# Designing a minibinder for a DUF2249 domain-containing protein

How can a small helical protein hold a surface where oily rings lie among negative charges? This site, on a DUF2249 domain-containing protein from a Gammaproteobacteria bacterium, mixes prolines and aromatic side chains with glutamates. A binder must cover the rings without stranding polar groups away from water.

Target sequence: MLDEKFFDASEMEPPAPFEQALSLLAELRPGEYLRMAHRMIPWPLLEYCQQRNLEHRVQSGETAKYDILFWYKQDTDRISHLFRGEP

Starting binder, 90 residues: MSDYEELDRLYKKIAKAKTKYGFLKWSYKFLQKLGEVSYRSPELKEIRKKIFPIWLGLDLGKLSKKERKEYQKKLKKLAKKAVKILKEIE

Predicted structure:
């Protein structure tokens, strides 16, 4: 079972949510995933992740409009049960 | 408001920014909108790819005052080009 790291960015102003997300992702390990609650799709953060060994998924959020999941590719077959409809 | 009009509005906010923090805020929002529309053109994708590392340098880099001004100038030039491209394809 993957461990969740949670971050609510929904009321933050840039660049703060980007900077905090980077800090959390730097500490993220295999066996963990980051769930980021947000009101907007964080395209700059997604581009950052494309240049690294991190997978992401944008989906409908539990509390904010979006949840953005980040995980290591090796954990992909262990995370799919958390997927929801894409917006 | 059209995608072009929104991107242009954000560009104008960047061009008018008077503080380091204001420049970072508006250019981040510009990158978010550019990300949303860049699927429409390979040229927009290329500009996004060029702007992003410049923005990272402004946010996280230890830039001298001269380097920061140069980065800001480059970002503004690229942002203006992206707005022009979107106007032409909208």
């Amino acid at each position: 079972m993957l461990d969740e790291k949670f971050f609510d960015a929904s009321e933050m102003e840039p660049p703060a949510p980007f900077e905090q997300a980077l800090s959390l992702l730097a500490e993220l390990r295999p066996g963990e995933y980051l769930r980021m609650a947000h009101r907007m799709i964080p395209w700059p953060l997604l581009e950052y992740c494309q240049q690294r060994n991190l997978e992401h998924r944008v989906q409908s959020g539990e509390t904010a409009k979006y949840d953005i999941l980040f995980w290591y590719k090796q954990d992909t077959d262990r995370i799919s049960h958390l997927f929801r409809g894409e917006p | 408001m059209s995608d072009y009009e929104e991107l242009d509005r954000l560009y104008k906010k960047i061009a008018k920014a008077k503080t380091k923090y204001g420049f970072l805020k508006w250019s981040y929002k510009f990158l978010q909108k550019l990300g949303e529309v860049s699927y429409r053109s390979p040229e927009l994708k290329e500009i996004r790819k060029k702007i992003f590392p410049i923005w990272l340098g402004l946010d996280l880099g230890k830039l001298s005052k001269k380097e920061r001004k140069e980065y800001q100038k480059k970002l503004k030039k690229l942002a203006k080009k992206a707005v022009k491209i979107l106007k032409e394809i909208e």

All structures and outcomes here are computed by a predictive model rather than measured. Each variant is compared with the template, the best design so far.

## Serine in place of Gly35

What does adding a small side chain to the binder's second helix do?

Result: Predicted affinity rises, and this variant becomes the template. Gly35 only grazes the target's Trp43, whereas serine rests against it. The added contact probably helps, although the binder's Gln32 stops touching the target's Pro44.

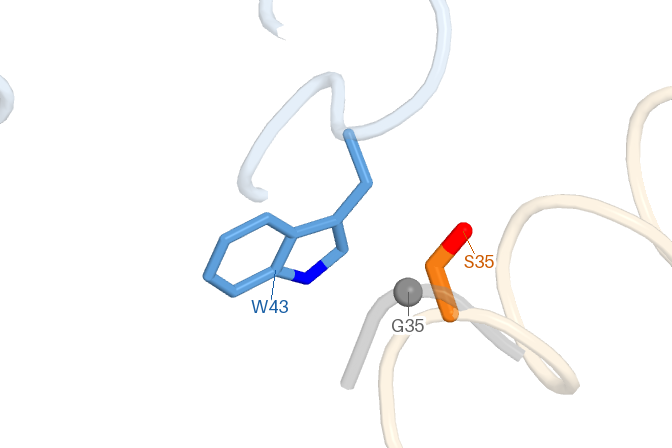
Serine in place of Gly35 beside Trp43, with old side chains gray, new ones orange and target residues blue. Throughout, dashed lines are the polar contacts of just the one model drawn; some don't hold up in repeat predictions, and the text doesn't count them.

## Glutamine in place of Lys29, methionine in place of Gln32

What follows from these two swaps in helix 2?

Result: The variant scores far below the template, with no reliable bound arrangement. Lys29 had paired with the target's Glu13 and touched Pro14, while Gln32 had contacted Met40 and hydrogen-bonded to Ile41's backbone. Glutamine lacks the charge and methionine the hydrogen-bond donor, so either loss could be responsible.

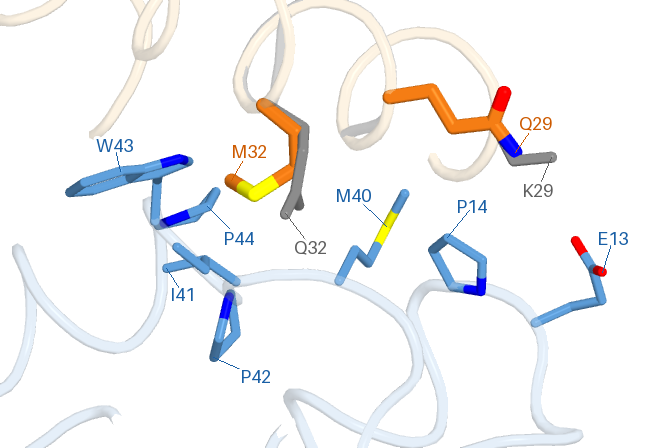
Gln29 and Met32 laid onto the earlier pose, near target Glu13, Pro14 and Met40 through Pro44.

## Arginine in place of Tyr21, threonine in place of Ser35

How do an added charge and an added methyl group fare in helix 2?

Result: Predicted binding is stronger, and both swaps enter the template. Arginine gives up tyrosine's hydrogen bond to the target's Pro14 backbone, keeps the Pro15 contact and forms a salt bridge with Glu19. Threonine stays against Trp43. Elsewhere, binder Gln32 gains a hydrogen bond to Trp43's backbone, and binder Leu60 reaches Leu22. Neither swap can be credited alone.

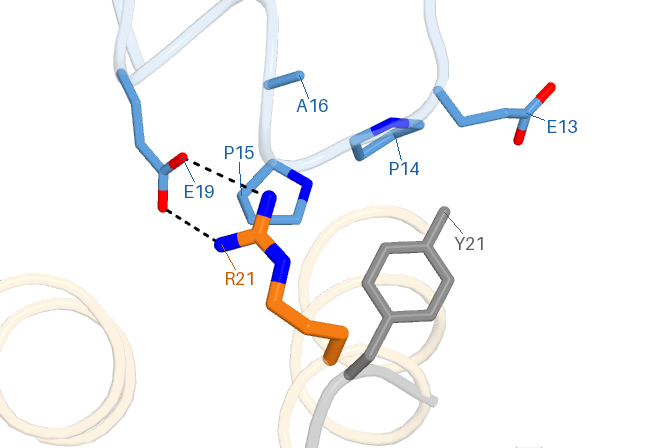
Arginine in place of Tyr21, with target Pro14, Pro15 and Glu19.

## Isoleucine in place of Thr35, asparagine in place of Phe52

What if helix 2 becomes oilier and helix 3 more polar?

Result: Predicted affinity falls sharply, and the model cannot place the binder with confidence. Thr35 had touched the target's Trp43, and Phe52 had covered Pro44, Glu47 and Tyr48. Losing that broad ring is a plausible cause, but isoleucine may contribute.

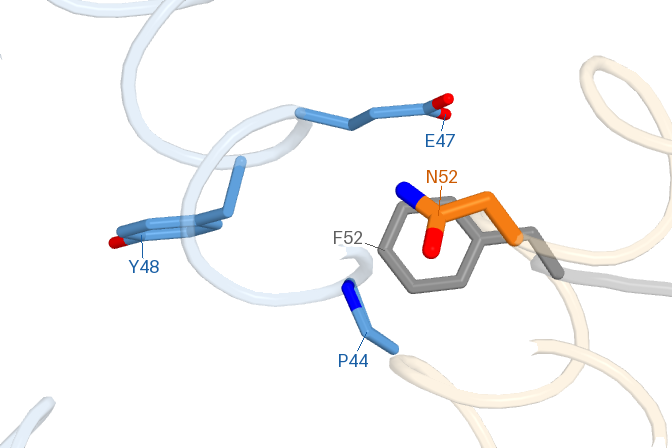
Asparagine in place of Phe52, with target Pro44, Glu47 and Tyr48.

## Glutamate in place of Arg48

What does reversing this charge in helix 3 do?

Result: The variant is expected to be a much weaker binder, and its placement is uncertain. Arg48 had formed a salt bridge with the target's Glu47, so the swap probably turns attraction into repulsion.

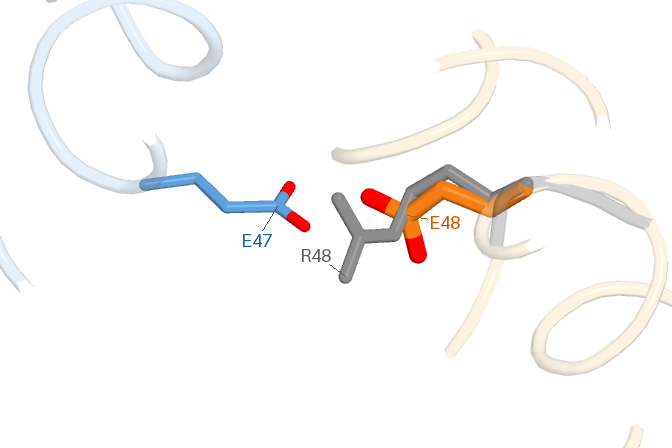
Glutamate in place of Arg48, laid onto the earlier pose beside target Glu47.

## Tryptophan in place of Leu24

How does a large ring fare here in helix 2?

Result: It scores far below the template, and no trustworthy complex emerges. Leu24 rests on the target's Pro15. Tryptophan is also hydrophobic, but may not fit the space that leucine fills.

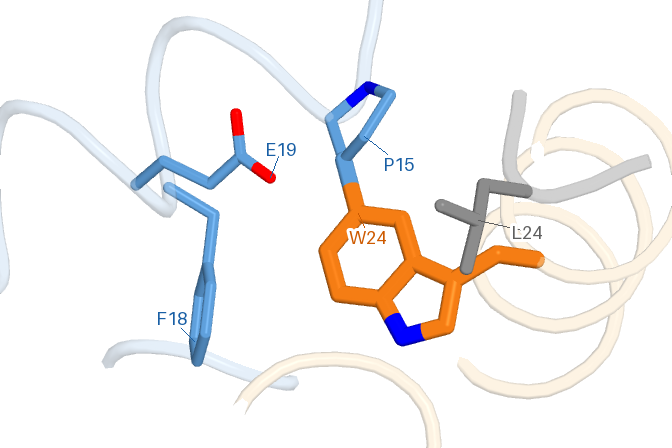
Tryptophan in place of Leu24, with target Pro15, Phe18 and Glu19.

## Isoleucine in place of Leu24, lysine in place of Gln32

What happens when one swap moves a branch and another adds charge?

Result: Predicted binding is far weaker, with no settled pose. Isoleucine reshapes the side chain that meets the target's Pro15. Lysine removes the Gln32 amide, which hydrogen-bonds to the backbone of Ile41 and Trp43. Their effects cannot be separated.

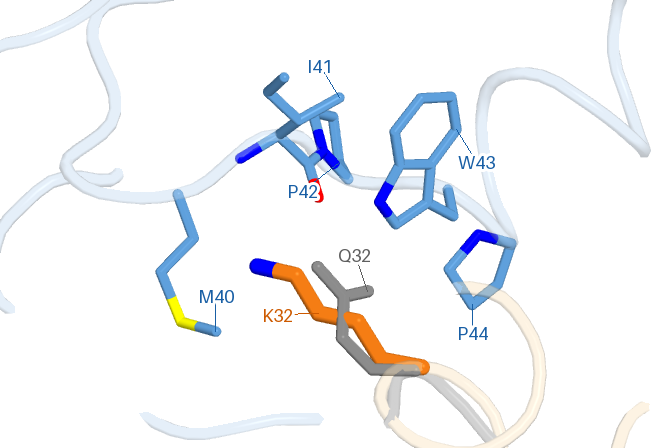
Lysine in place of Gln32, laid onto the earlier pose beside target Met40 through Pro44.

## Glutamate in place of Leu24

What does an acid do at this position?

Result: Predicted affinity drops steeply, and the binder's position becomes unreliable. Glutamate is probably a poor substitute for leucine against the target's nonpolar Pro15, and it brings negative charge near Glu19.

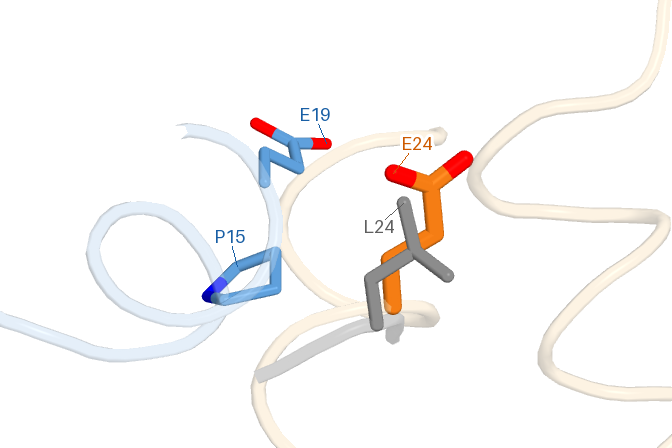
Glutamate in place of Leu24, with target Pro15 and Glu19.

## Leucine in place of Gln32

How does a hydrocarbon compare with the amide?

Result: This variant scores far below the template and finds no dependable pose. Leucine might cover the target's Trp43 and Pro44 as glutamine does, but it cannot hydrogen-bond to the backbone of Ile41 and Trp43. Those bonds appear to matter.

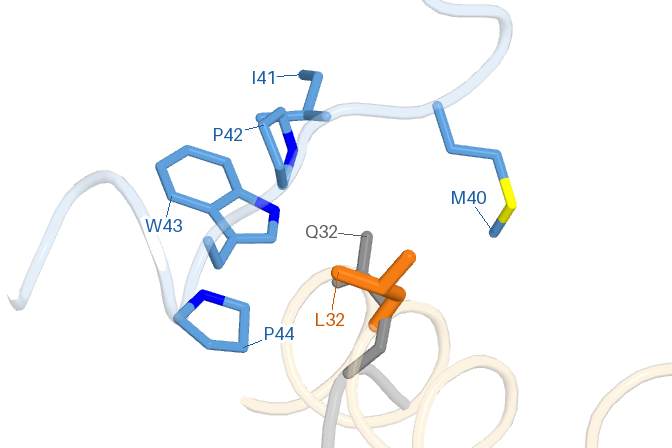
Leucine in place of Gln32, with target Met40 through Pro44.

## Asparagine in place of Gln32

What does shortening this side chain by one carbon do?

Result: The variant is expected to be a stronger binder and becomes the template. Asparagine keeps both backbone hydrogen bonds and still touches the target's Trp43 and Pro44. The binder's Glu36 also gains a hydrogen bond to Trp43, perhaps because the shorter amide lets helix 2 settle differently.

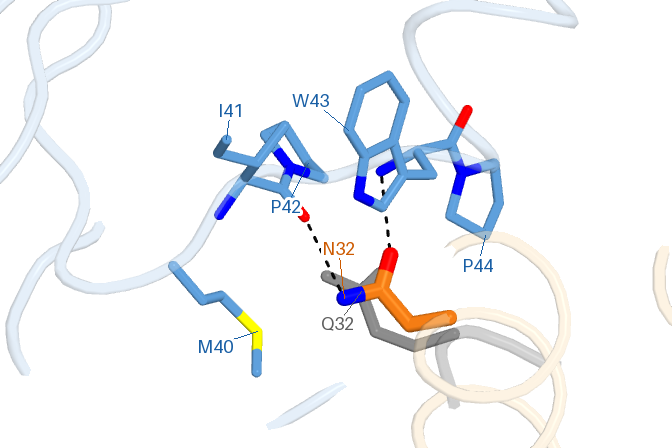
Asparagine in place of Gln32, with target Met40 through Pro44.

## Isoleucine in place of Glu36

How does trading an acid for a hydrocarbon fare in helix 2?

Result: Predicted binding is weaker. Isoleucine still lies against the target's Trp43 but loses glutamate's hydrogen bond to it. Tryptophan's ring carries an NH group, so even this oily residue can benefit from a polar partner.

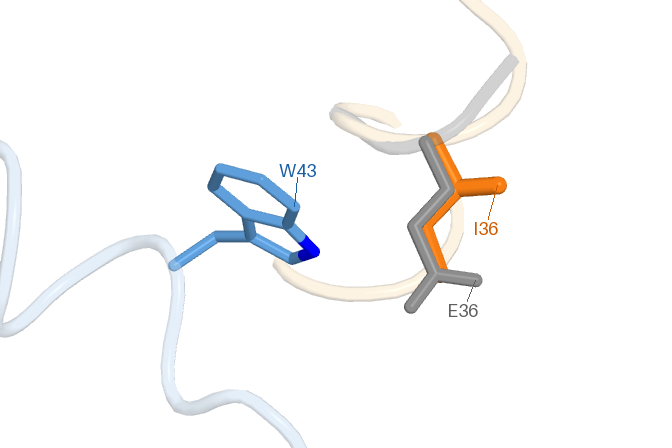
Isoleucine in place of Glu36, beside target Trp43.

## Phenylalanine in place of Leu24

What does a single aromatic ring do here?

Result: Predicted affinity falls a long way, leaving the binding mode unresolved. Every variant replacing Leu24 has fared similarly, which suggests that the space against the target's Pro15 suits leucine's particular shape as well as its oiliness.

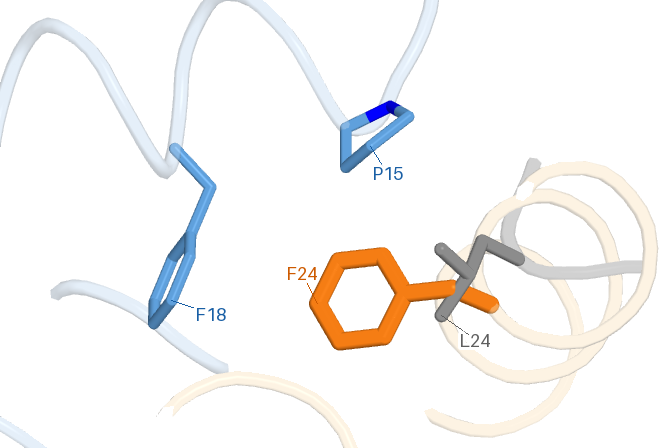
Phenylalanine in place of Leu24, with target Pro15 and Phe18.

## Lysine in place of Tyr71

What comes of exchanging a ring for a charge in helix 4?

Result: The variant scores about level with the template, which is retained. Neither side chain makes lasting contact with the target, which probably explains the indifference.

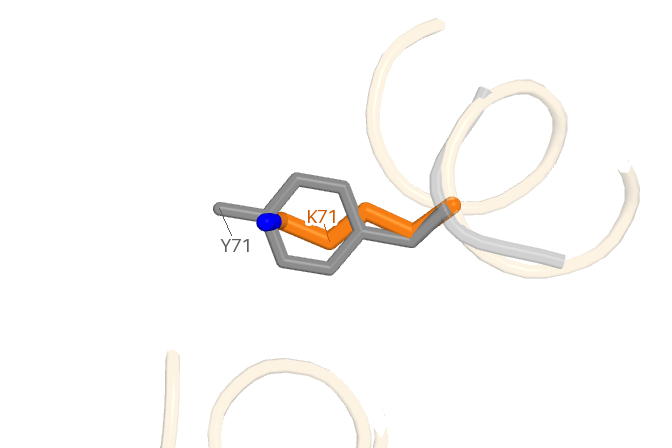
Lysine in place of Tyr71, with no target residue close enough to draw.

## Alanine in place of Gly57

What does an extra methyl group do in helix 3?

Result: Predicted affinity is essentially unchanged, and the swap is not kept. Alanine generally favors helices more than glycine does, but neither residue steadily touches the target here.

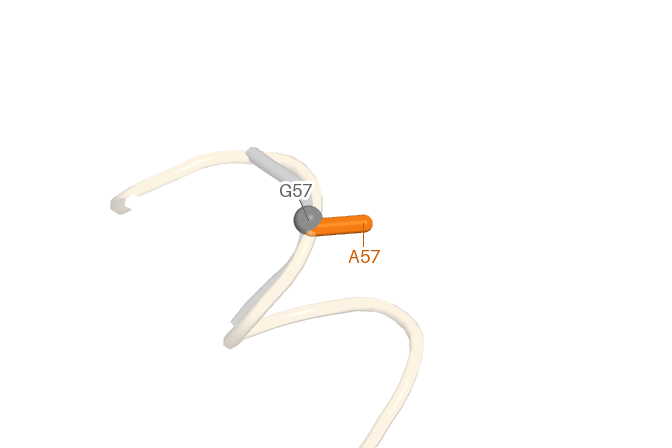
Alanine in place of Gly57, with no target residue near enough to show.

## Phenylalanine in place of Leu56

How does a bulkier hydrophobic residue fare in helix 3?

Result: Predicted binding is much weaker, and no convincing pose remains. Leu56 sits against the target's Phe18 and Tyr48, where a larger, rigid ring may be hard to accommodate.

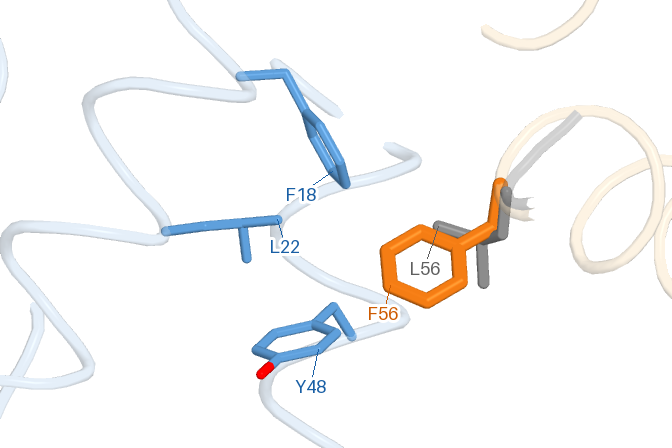
Phenylalanine in place of Leu56, with target Phe18, Leu22 and Tyr48.

## Leucine in place of Tyr28

What happens when a helix 2 ring becomes a branched chain?

Result: The variant scores far below the template. Leucine keeps the contacts with the target's Pro14 and Pro44 and adds Pro15, while binder Lys25 gains a salt bridge with Glu13. However, tyrosine's contact with Phe18 is lost, suggesting that the ring's reach matters more than these gains.

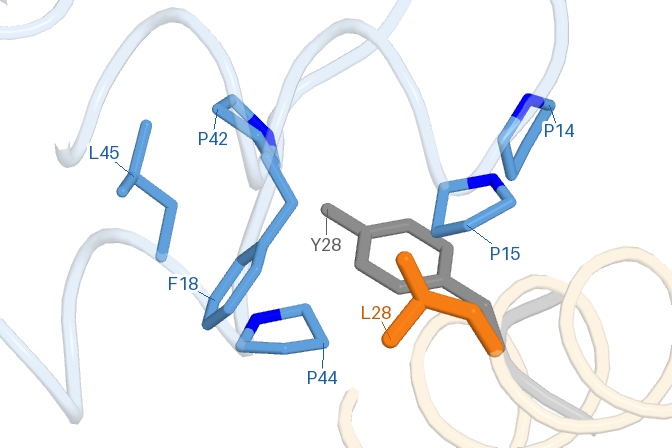
Leucine in place of Tyr28, with target Pro14, Pro15, Phe18 and Pro44.

## What this target wants

The best design carries arginine in place of Tyr21, asparagine in place of Gln32 and threonine in place of Gly35. It scores far above the start, with a confidently modelled interface.

Final binder: MSDYEELDRLYKKIAKAKTKRGFLKWSYKFLNKLTEVSYRSPELKEIRKKIFPIWLGLDLGKLSKKERKEYQKKLKKLAKKAVKILKEIE

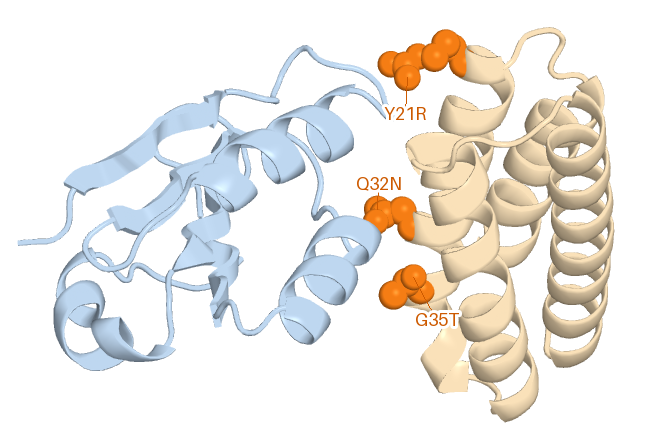
The final complex, with the target pale blue, the binder pale orange and side chains differing from the start as orange spheres.

The predictions favor a closely fitted hydrophobic center on helices 2 and 3. Keep Leu24 against the target's Pro15, Leu56 against Phe18 and Tyr48, and Tyr28's ring across Pro14, Phe18 and Pro44. Binder Phe52 and Trp55 extend this cover, although neither was changed alone.

Around the target's Trp43, they favor a short amide at binder position 32 for backbone hydrogen bonds, a small side chain such as threonine at 35, and glutamate at 36. Binder Arg48, Arg21 and Lys29 meet the target's Glu47, Glu19 and Glu13 respectively, with only Arg48 tested in isolation.

The predictions argue against bulky rings at 24 or 56, acids at 24 or 48, shrinking the ring at 28, and hydrocarbons in place of the hydrogen-bonding groups at 32 and 36.